# Designing a minibinder for a helix-turn-helix domain-containing protein

Target, a helix-turn-helix domain-containing protein from Actinomycetes: MDASPTTEQRAYASPQRHAPTLAEIRGWPATVDVPAAALALGLSRSHAYALARAGQFPAQVLIAGGRMRVITASLLELLSCGPERPASGHIGGVA

Starting binder: SNSPEDLLIILNDFVEDANKGGDIDIDDAKLVIKIIIDIKKGGKKLSKKLRRKLRQFVRIYKKSPGPDKKDIKKLEKLIN

Predicted starting complex, target first:
């Protein structure tokens, strides 16, 4: 009962300076703001907003209630099905 | 077809982040300038609501670390 407070205090769309892992994204709310999505995609927030405005954002964007939101599942689909070759590196255990 | 509405959405996000302790940086200001110019090229006016939010954005940006003074002047001219 005592382990949750620190984890719960993390803001869902708070400014993050590190790219999230897929596991971290799976724990996100159903939608996130554009800056959080940008960090996941390796884009600056300004570039991500420019893409979203142009209808060219690589994940799904919805506009509801005067807010621009990115659907978390679409980020996961993009990052899981995208150009990621089996990242095991085929023979990546050479070291 | 939604350029003024898109700008309001983006400004609301920036202001809300600033209310939570975030900053508005140089690239944010440049994005906003670009969108205002696009709106004006489209022959549309900035509504009273949008101008009010833009003034709020500029006030926050002025207080941020390292604001670009040229961009502040440009924003102020574009809002009027």
């Amino acid at each position: 009962m005592d382990a949750s407070p620190t984890t719960e205090q993390r803001a869902y769309a708070s400014p993050q300076r590190h790219a999230p892992t897929l596991a971290e994204i799976r724990g996100w709310p159903a939608t996130v703001d554009v800056p959080a999505a940008a960090l996941a995609l390796g884009l600056s927030r300004s570039h991500a907003y420019a893409l979203a405005r142009a209808g060219q954002f690589p994940a799904q964007v919805l506009i509801a209630g005067g807010r621009m939101r990115v659907i978390t599942a679409s980020l996961l689909e993009l990052l899981s099905c995208g150009p990621e070759r089996p990242a095991s590196g085929h023979i990546g255990g050479v070291a | 077809s939604n350029s003024p509405e898109d700008l309001l959405i983006i400004l609301n996000d920036f202001v809300e982040d600033a209310n939570k302790g975030g900053d508005i940086d140089i690239d944010d200001a440049k994005l906003v300038i670009k969108i205002i110019i696009d709106i004006k090229k489209g022959g549309k006016k900035l509504s009273k609501k949008l101008r009010r939010k833009l003034r709020q954005f500029v006030r926050i940006y002025k207080k941020s670390p390292g604001p670009d003074k040229k961009d502040i002047k440009k924003l102020e001219k574009l809002i009027n």

None of these binders has been made or tested, so every structure and binding effect is a prediction.

## I10E + D17S + L31T + I35V

How would you characterise the impact of I10E + D17S + L31T + I35V on the bound state?

Prediction: It is greatly destabilised.

In the starting binder, Ile10, Leu31 and Ile35 rest against the target's Tyr49, Ser46/Ala50 and Arg53 respectively, while Asp17 forms a salt bridge with target Arg45. The variant has no reliable pose, plausibly because it sheds both hydrophobic surface and a charge pair.

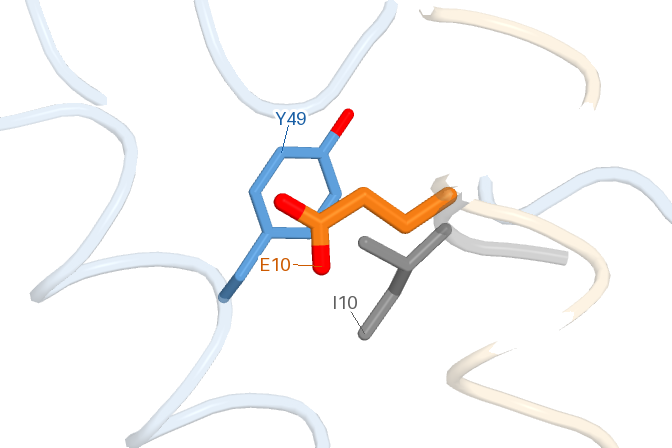
I10E beside target Tyr49, overlaid on the earlier pose, with the old side chain gray, the new one orange and target residues blue. Only one of the repeated predictions is pictured each time, with dashes for its possible hydrogen bonds; only those that persist from model to model count as bonds in the text.

## F14M

If F14M were made, would you expect a stronger or weaker binder?

Prediction: Weaker.

Phe14, on the binder's first helix, lies against the target's Arg45 and Tyr49. With methionine, the binding position becomes uncertain. A flexible chain may replace the flat ring poorly among these particular neighbours.

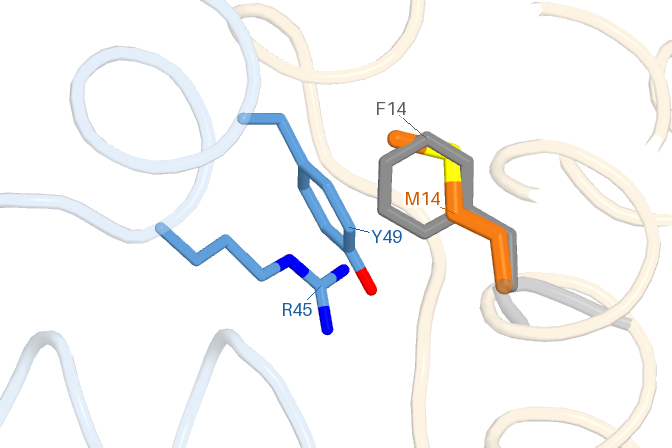
F14M, overlaid on the earlier pose, near target Arg45 and Tyr49.

## S3F + I9L + I35E + D38W

Is the S3F + I9L + I35E + D38W variant predicted to bind more strongly?

Prediction: No, it is a weaker binder.

Binder Ser3 has no lasting contact, but Ile9 covers the target's Ile63, Gly66, Arg67 and Met68. Binder Ile35 touches target Arg53, and Asp38 pairs with its charge. The variant disturbs both patches and yields no dependable pose, so the starting binder remains the working design.

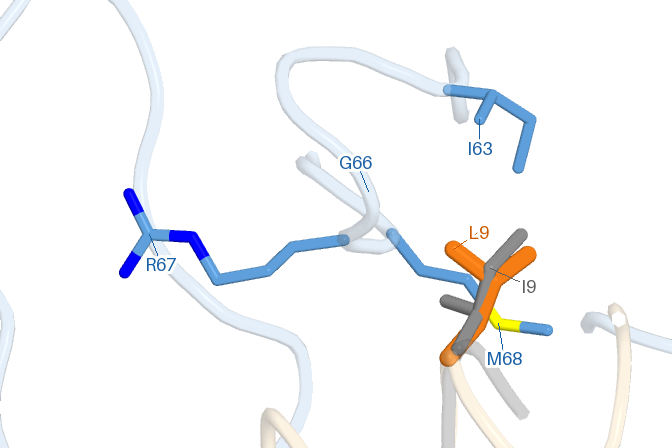
I9L with target Ile63, Gly66, Arg67 and Met68.

## I10M + F14M + D38E + G42A

What does I10M + F14M + D38E + G42A do to the bound state?

Prediction: It is greatly stabilised.

Where binder Ile10 touched only target Tyr49, the longer Met10 also reaches Ala52, Arg53 and Met68. Binder Met14 keeps Tyr49 but leaves Arg45, Glu38 preserves the salt bridge to Arg53, and Ala42 makes no steady contact.

Nearby, binder Asp6 gains contact with target Ile63, Ile9 loses Met68, and Asp13 moves its hydrogen bond from Tyr49 to Met68's backbone. Binder Asp17 loses its salt bridge and sits near the like-charged target Asp33.

Met10's reach is an appealing explanation, though no variant isolates it. Notice that F14M, unfavourable alone, is accommodated here. This becomes the working design.

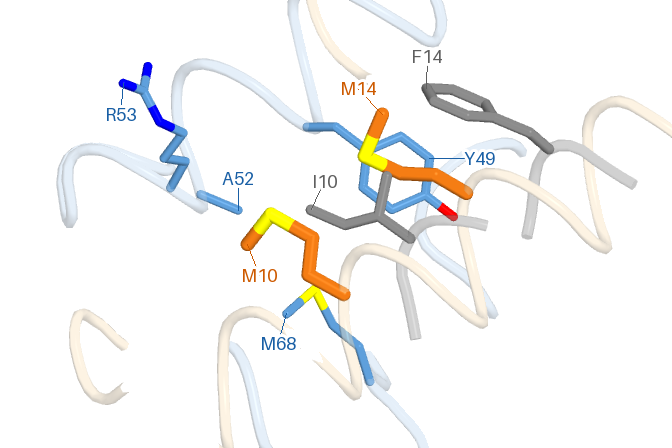
I10M + F14M with target Tyr49, Ala52, Arg53 and Met68, the old binder overlaid on the new pose.

## A18S

Would you expect A18S to give a stronger or weaker binder?

Prediction: Weaker.

Binder residue 18, in the first helix, only grazes target Arg45 as either alanine or serine. However, the backbone hydrogen bond from binder Asp23 to Arg45 disappears. Serine favours helices less than alanine and may unsettle the following loop.

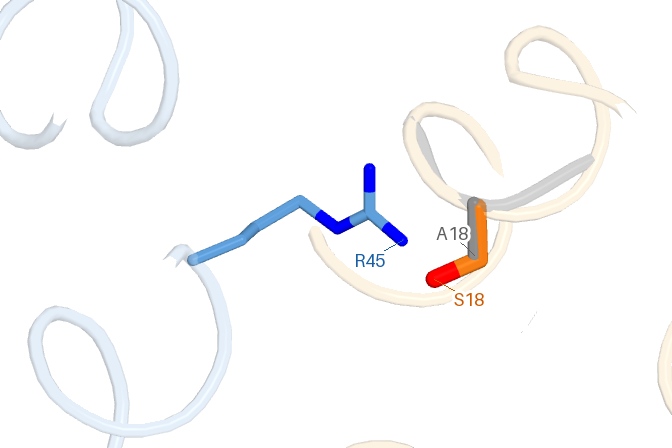
A18S near target Arg45, the old binder overlaid on the new pose.

## D17Y + I35V

Is D17Y + I35V modelled as a stronger binder?

Prediction: No, it is much weaker.

Binder Asp17 touches target Pro35 and hydrogen-bonds to Tyr49. Tyrosine keeps Pro35 and removes the repulsion from Asp33, but bonds to Arg45 instead of Tyr49. Meanwhile, the binder's shorter Val35 scarcely reaches target Arg53. Either loss could outweigh the electrostatic relief.

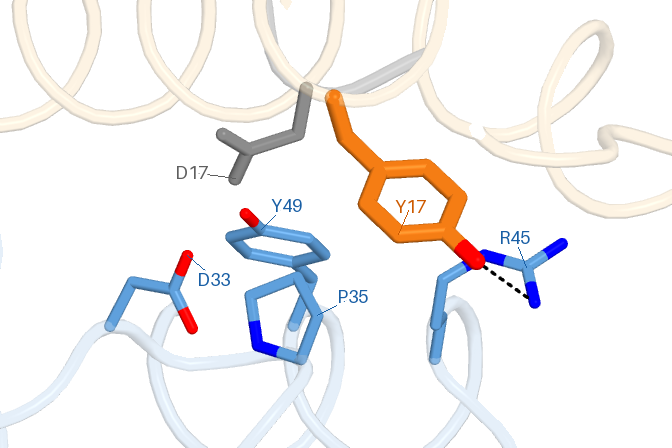
D17Y with target Asp33, Pro35, Arg45 and Tyr49.

## M10I + D13S + I35T + K49R

How does M10I + D13S + I35T + K49R affect the bound state?

Prediction: It is severely destabilised.

The variant reverts the binder's far-reaching Met10, shortens Asp13, which engages target Arg67 and Met68, and makes Ile35 smaller and polar beside target Arg53. Binder Lys49 has no steady contact to lose. No credible pose emerges, perhaps because three contact points change together.

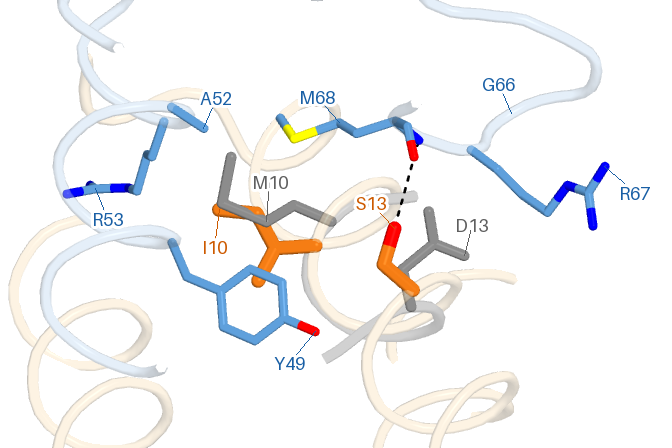
M10I + D13S with target Tyr49, Ala52, Arg53 and Gly66 to Met68.

## D6V + M14I + A18D + D28E

With D6V + M14I + A18D + D28E, would you expect stronger or weaker binding?

Prediction: Much weaker.

Some contacts look attractive: binder Asp18 gains a salt bridge to target Arg45, Glu28 keeps its own while touching Ser46, and Ile14 still meets Tyr49. But binder Val6 loses target Ile63, Met10 loses Tyr49, and Asp23 loses its backbone bond to Arg45. An extra charge pair apparently cannot compensate.

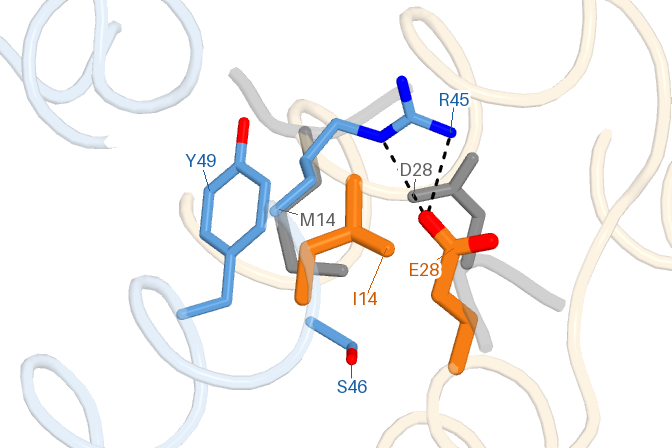
D28E + M14I with target Arg45, Ser46 and Tyr49.

## I9E + A18I + D23N + D27E

Is I9E + A18I + D23N + D27E expected to bind more strongly?

Prediction: No, far more weakly.

A charge replaces binder Ile9, which covers target Ile63, Gly66 and Arg67. Binder Ala18 and Asp23 change beside target Arg45, as does Asp27, which brushes Ser46. The pose is unresolved. Burying a carboxylate at position 9 could be costly, but this variant cannot establish that.

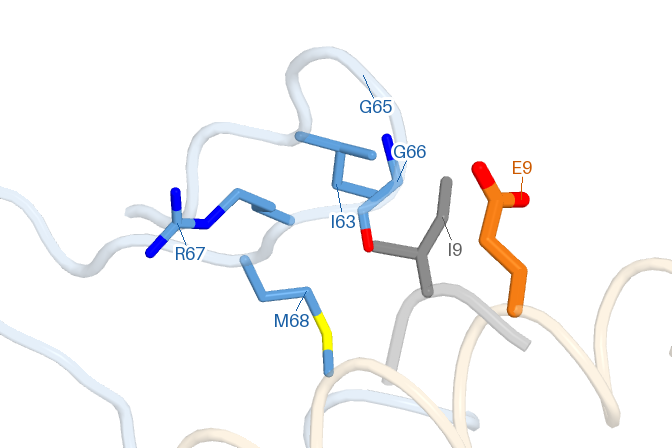
I9E with target Ile63 and Gly65 to Met68.

## L31M

How would you characterise the impact of L31M on the bound state?

Prediction: It is strongly destabilised.

Leu31, on the binder's second helix, fits against the target's Ser46, Tyr49 and Ala50. Methionine loses Tyr49. Binder Asp6 also leaves target Ile63, and Asp17 trades its Tyr49 hydrogen bond for an Arg45 salt bridge. Leucine's branched shape seems to seat the binder in a way that hydrophobicity alone cannot.

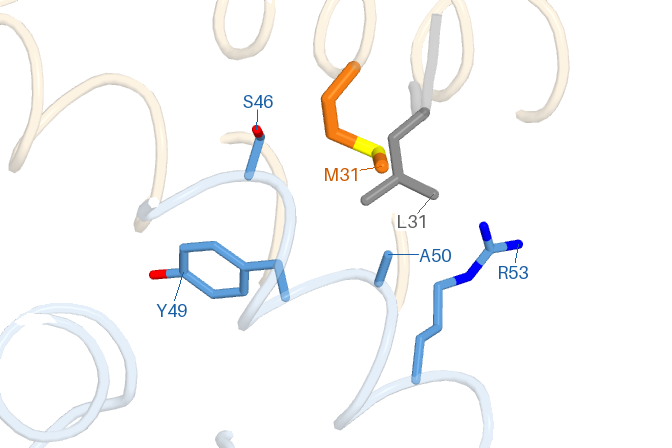
L31M with target Ser46, Tyr49, Ala50 and Arg53.

## I9V + D27L

If I9V + D27L were made, would you expect a stronger or weaker binder?

Prediction: Much weaker.

Valine trims a carbon from binder Ile9, which faces target Ile63, Gly66 and Arg67. Leucine replaces binder Asp27, a charged residue at the edge of target Ser46. Without a trustworthy pose, their effects cannot be separated.

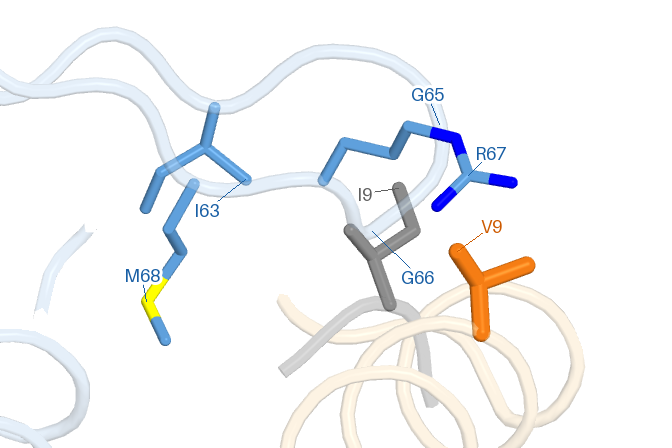
I9V with target Ile63 and Gly65 to Met68.

## D13N + E38F

Is the D13N + E38F variant predicted to be a stronger binder?

Prediction: No, it is far weaker.

Binder Asp13 forms a salt bridge with target Arg67, and Glu38 forms one with Arg53. Asparagine neutralises the first while staying polar, whereas phenylalanine puts a bulky nonpolar ring in place of the second. No convincing pose results, and either substitution could be responsible.

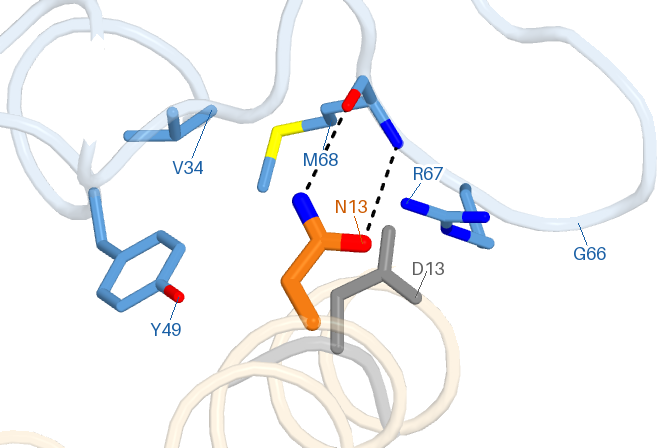
D13N with target Val34, Tyr49 and Gly66 to Met68.

## A18L + D23A + E38K + K63R

What does A18L + D23A + E38K + K63R do to the bound state?

Prediction: It is greatly destabilised.

Binder Ala18 grows and Asp23 shrinks beside target Arg45, while binder Lys63 has no lasting contact. E38K turns the partner of target Arg53 into a like charge. Repulsion is a reasonable suspect, although no reliable pose is available to show it.

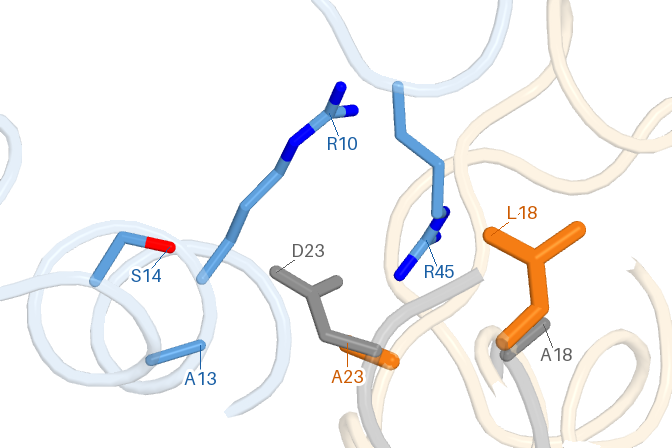
D23A + A18L, overlaid on the earlier pose, with target Arg10, Ala13, Ser14 and Arg45.

## D13L + D25E + S64E + P65E

Would you expect D13L + D25E + S64E + P65E to strengthen or weaken binding?

Prediction: Weaken it greatly.

Binder Leu13 lies against target Arg67 and Met68, but loses aspartate's salt bridge and its hydrogen bond to Met68's backbone. Leaving that backbone without a polar partner may be costly. The other three substitutions sit in binder loops with no steady target contact, though they could affect the fold.

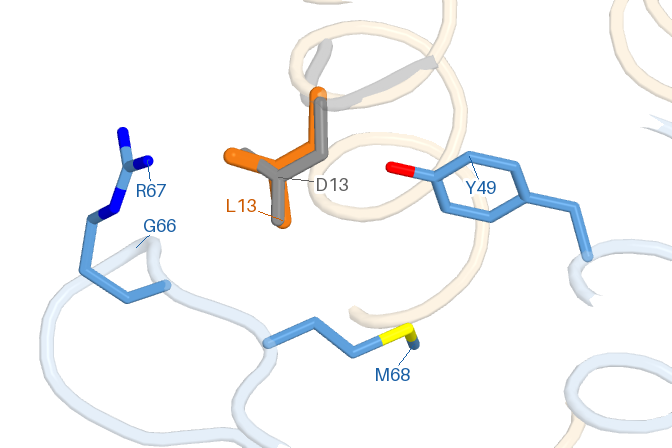
D13L with target Tyr49 and Gly66 to Met68.

## D13K

Is D13K modelled as a stronger binder?

Prediction: No, it is much weaker.

Lysine replaces binder Asp13 with a long, positive side chain beside target Arg67, and the pose becomes uncertain. It probably repels the arginine and cannot reproduce the short hydrogen-bonding link to target Met68.

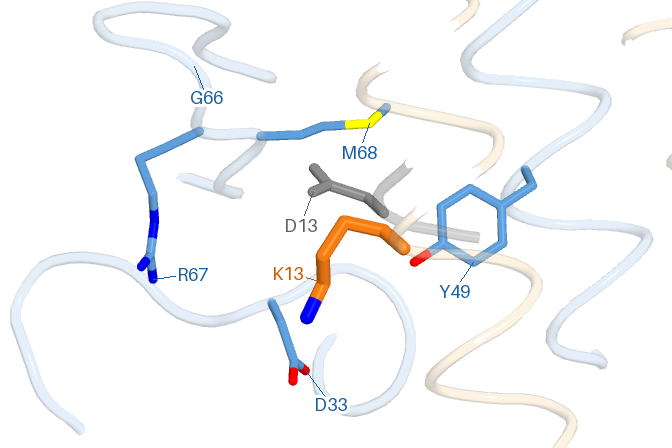
D13K with target Asp33, Tyr49 and Gly66 to Met68.

## K34D + K74I

How does K34D + K74I affect the bound state?

Prediction: It is stabilised.

Binder residue 34, in the second helix, only skims target Arg53 before and after. Residue 74, in the fourth helix, has no steady target contact. The contacts do not explain the gain, though replacing positive charge with negative near an arginine may help. Both substitutions join the working design.

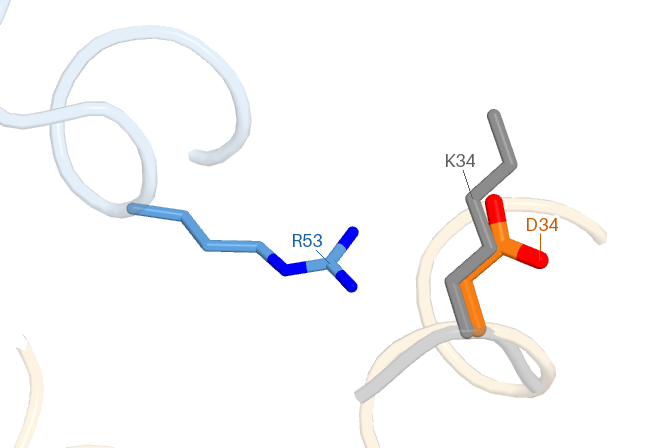
K34D near target Arg53.

## D13N

If D13N were made in this working design, would you expect a stronger or weaker binder?

Prediction: Stronger.

Binder Asn13 gives up the salt bridge to target Arg67 but still rests against it, and hydrogen-bonds to the backbone of Gly66 as well as Met68. An amide can both donate and accept hydrogen bonds, which may suit this backbone better than a carboxylate does. E38F now looks the likelier cause of the earlier D13N + E38F result, although the background has also changed. Asn13 is kept.

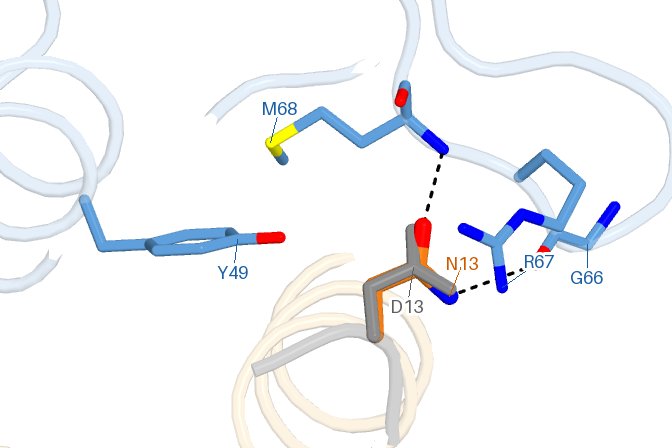
D13N with target Tyr49 and Gly66 to Met68.

## What this target wants from a binder

The best design carries I10M + D13N + F14M + K34D + D38E + G42A + K74I. It is predicted to bind far better than the starting binder, with a confidently modelled interface.

Final binder: SNSPEDLLIMLNNMVEDANKGGDIDIDDAKLVIDIIIEIKKAGKKLSKKLRRKLRQFVRIYKKSPGPDKKDIKILEKLIN

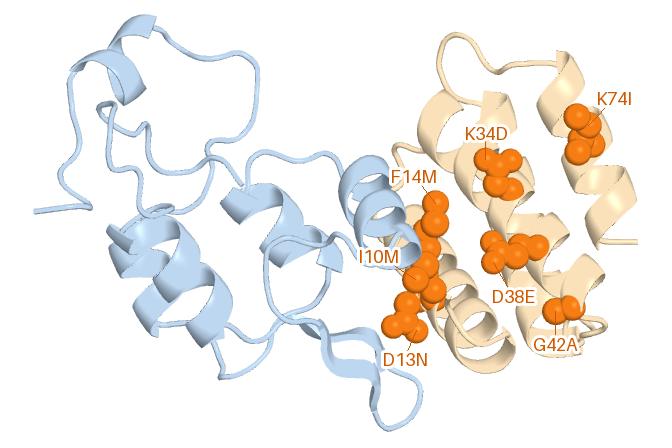
The final complex, with the target pale blue, the binder pale orange and side chains that differ from the start shown as orange spheres.

The predictions favour a closely fitted hydrophobic centre. Binder Met10, Met14 and Leu31 gather around target Tyr49, with Met10 extending to Ala52, Arg53 and Met68. Binder Ile9 covers target Ile63, Gly66 and Arg67, and Ile35 leans on Arg53. Shape matters at position 31, where methionine alone is costly. Every variant replacing Ile9 or Ile35 also fares worse, though always with other substitutions present.

Around that centre, the predictions favour well-placed polar groups. Binder position 13 suits a short hydrogen-bonding side chain facing the target backbone, with asparagine best among those tried. Acidic binder residues meet the target's arginines: Glu16 pairs with Arg67, Asp28 with Arg45, and Glu38 with Arg53. Binder Asp17 bonds to target Tyr49, and keeping Ala18 appears to preserve Asp23's backbone bond to Arg45.

They disfavour positive charge facing those arginines, smaller or polar replacements in the hydrophobic centre, and new salt bridges that come at the expense of existing packing.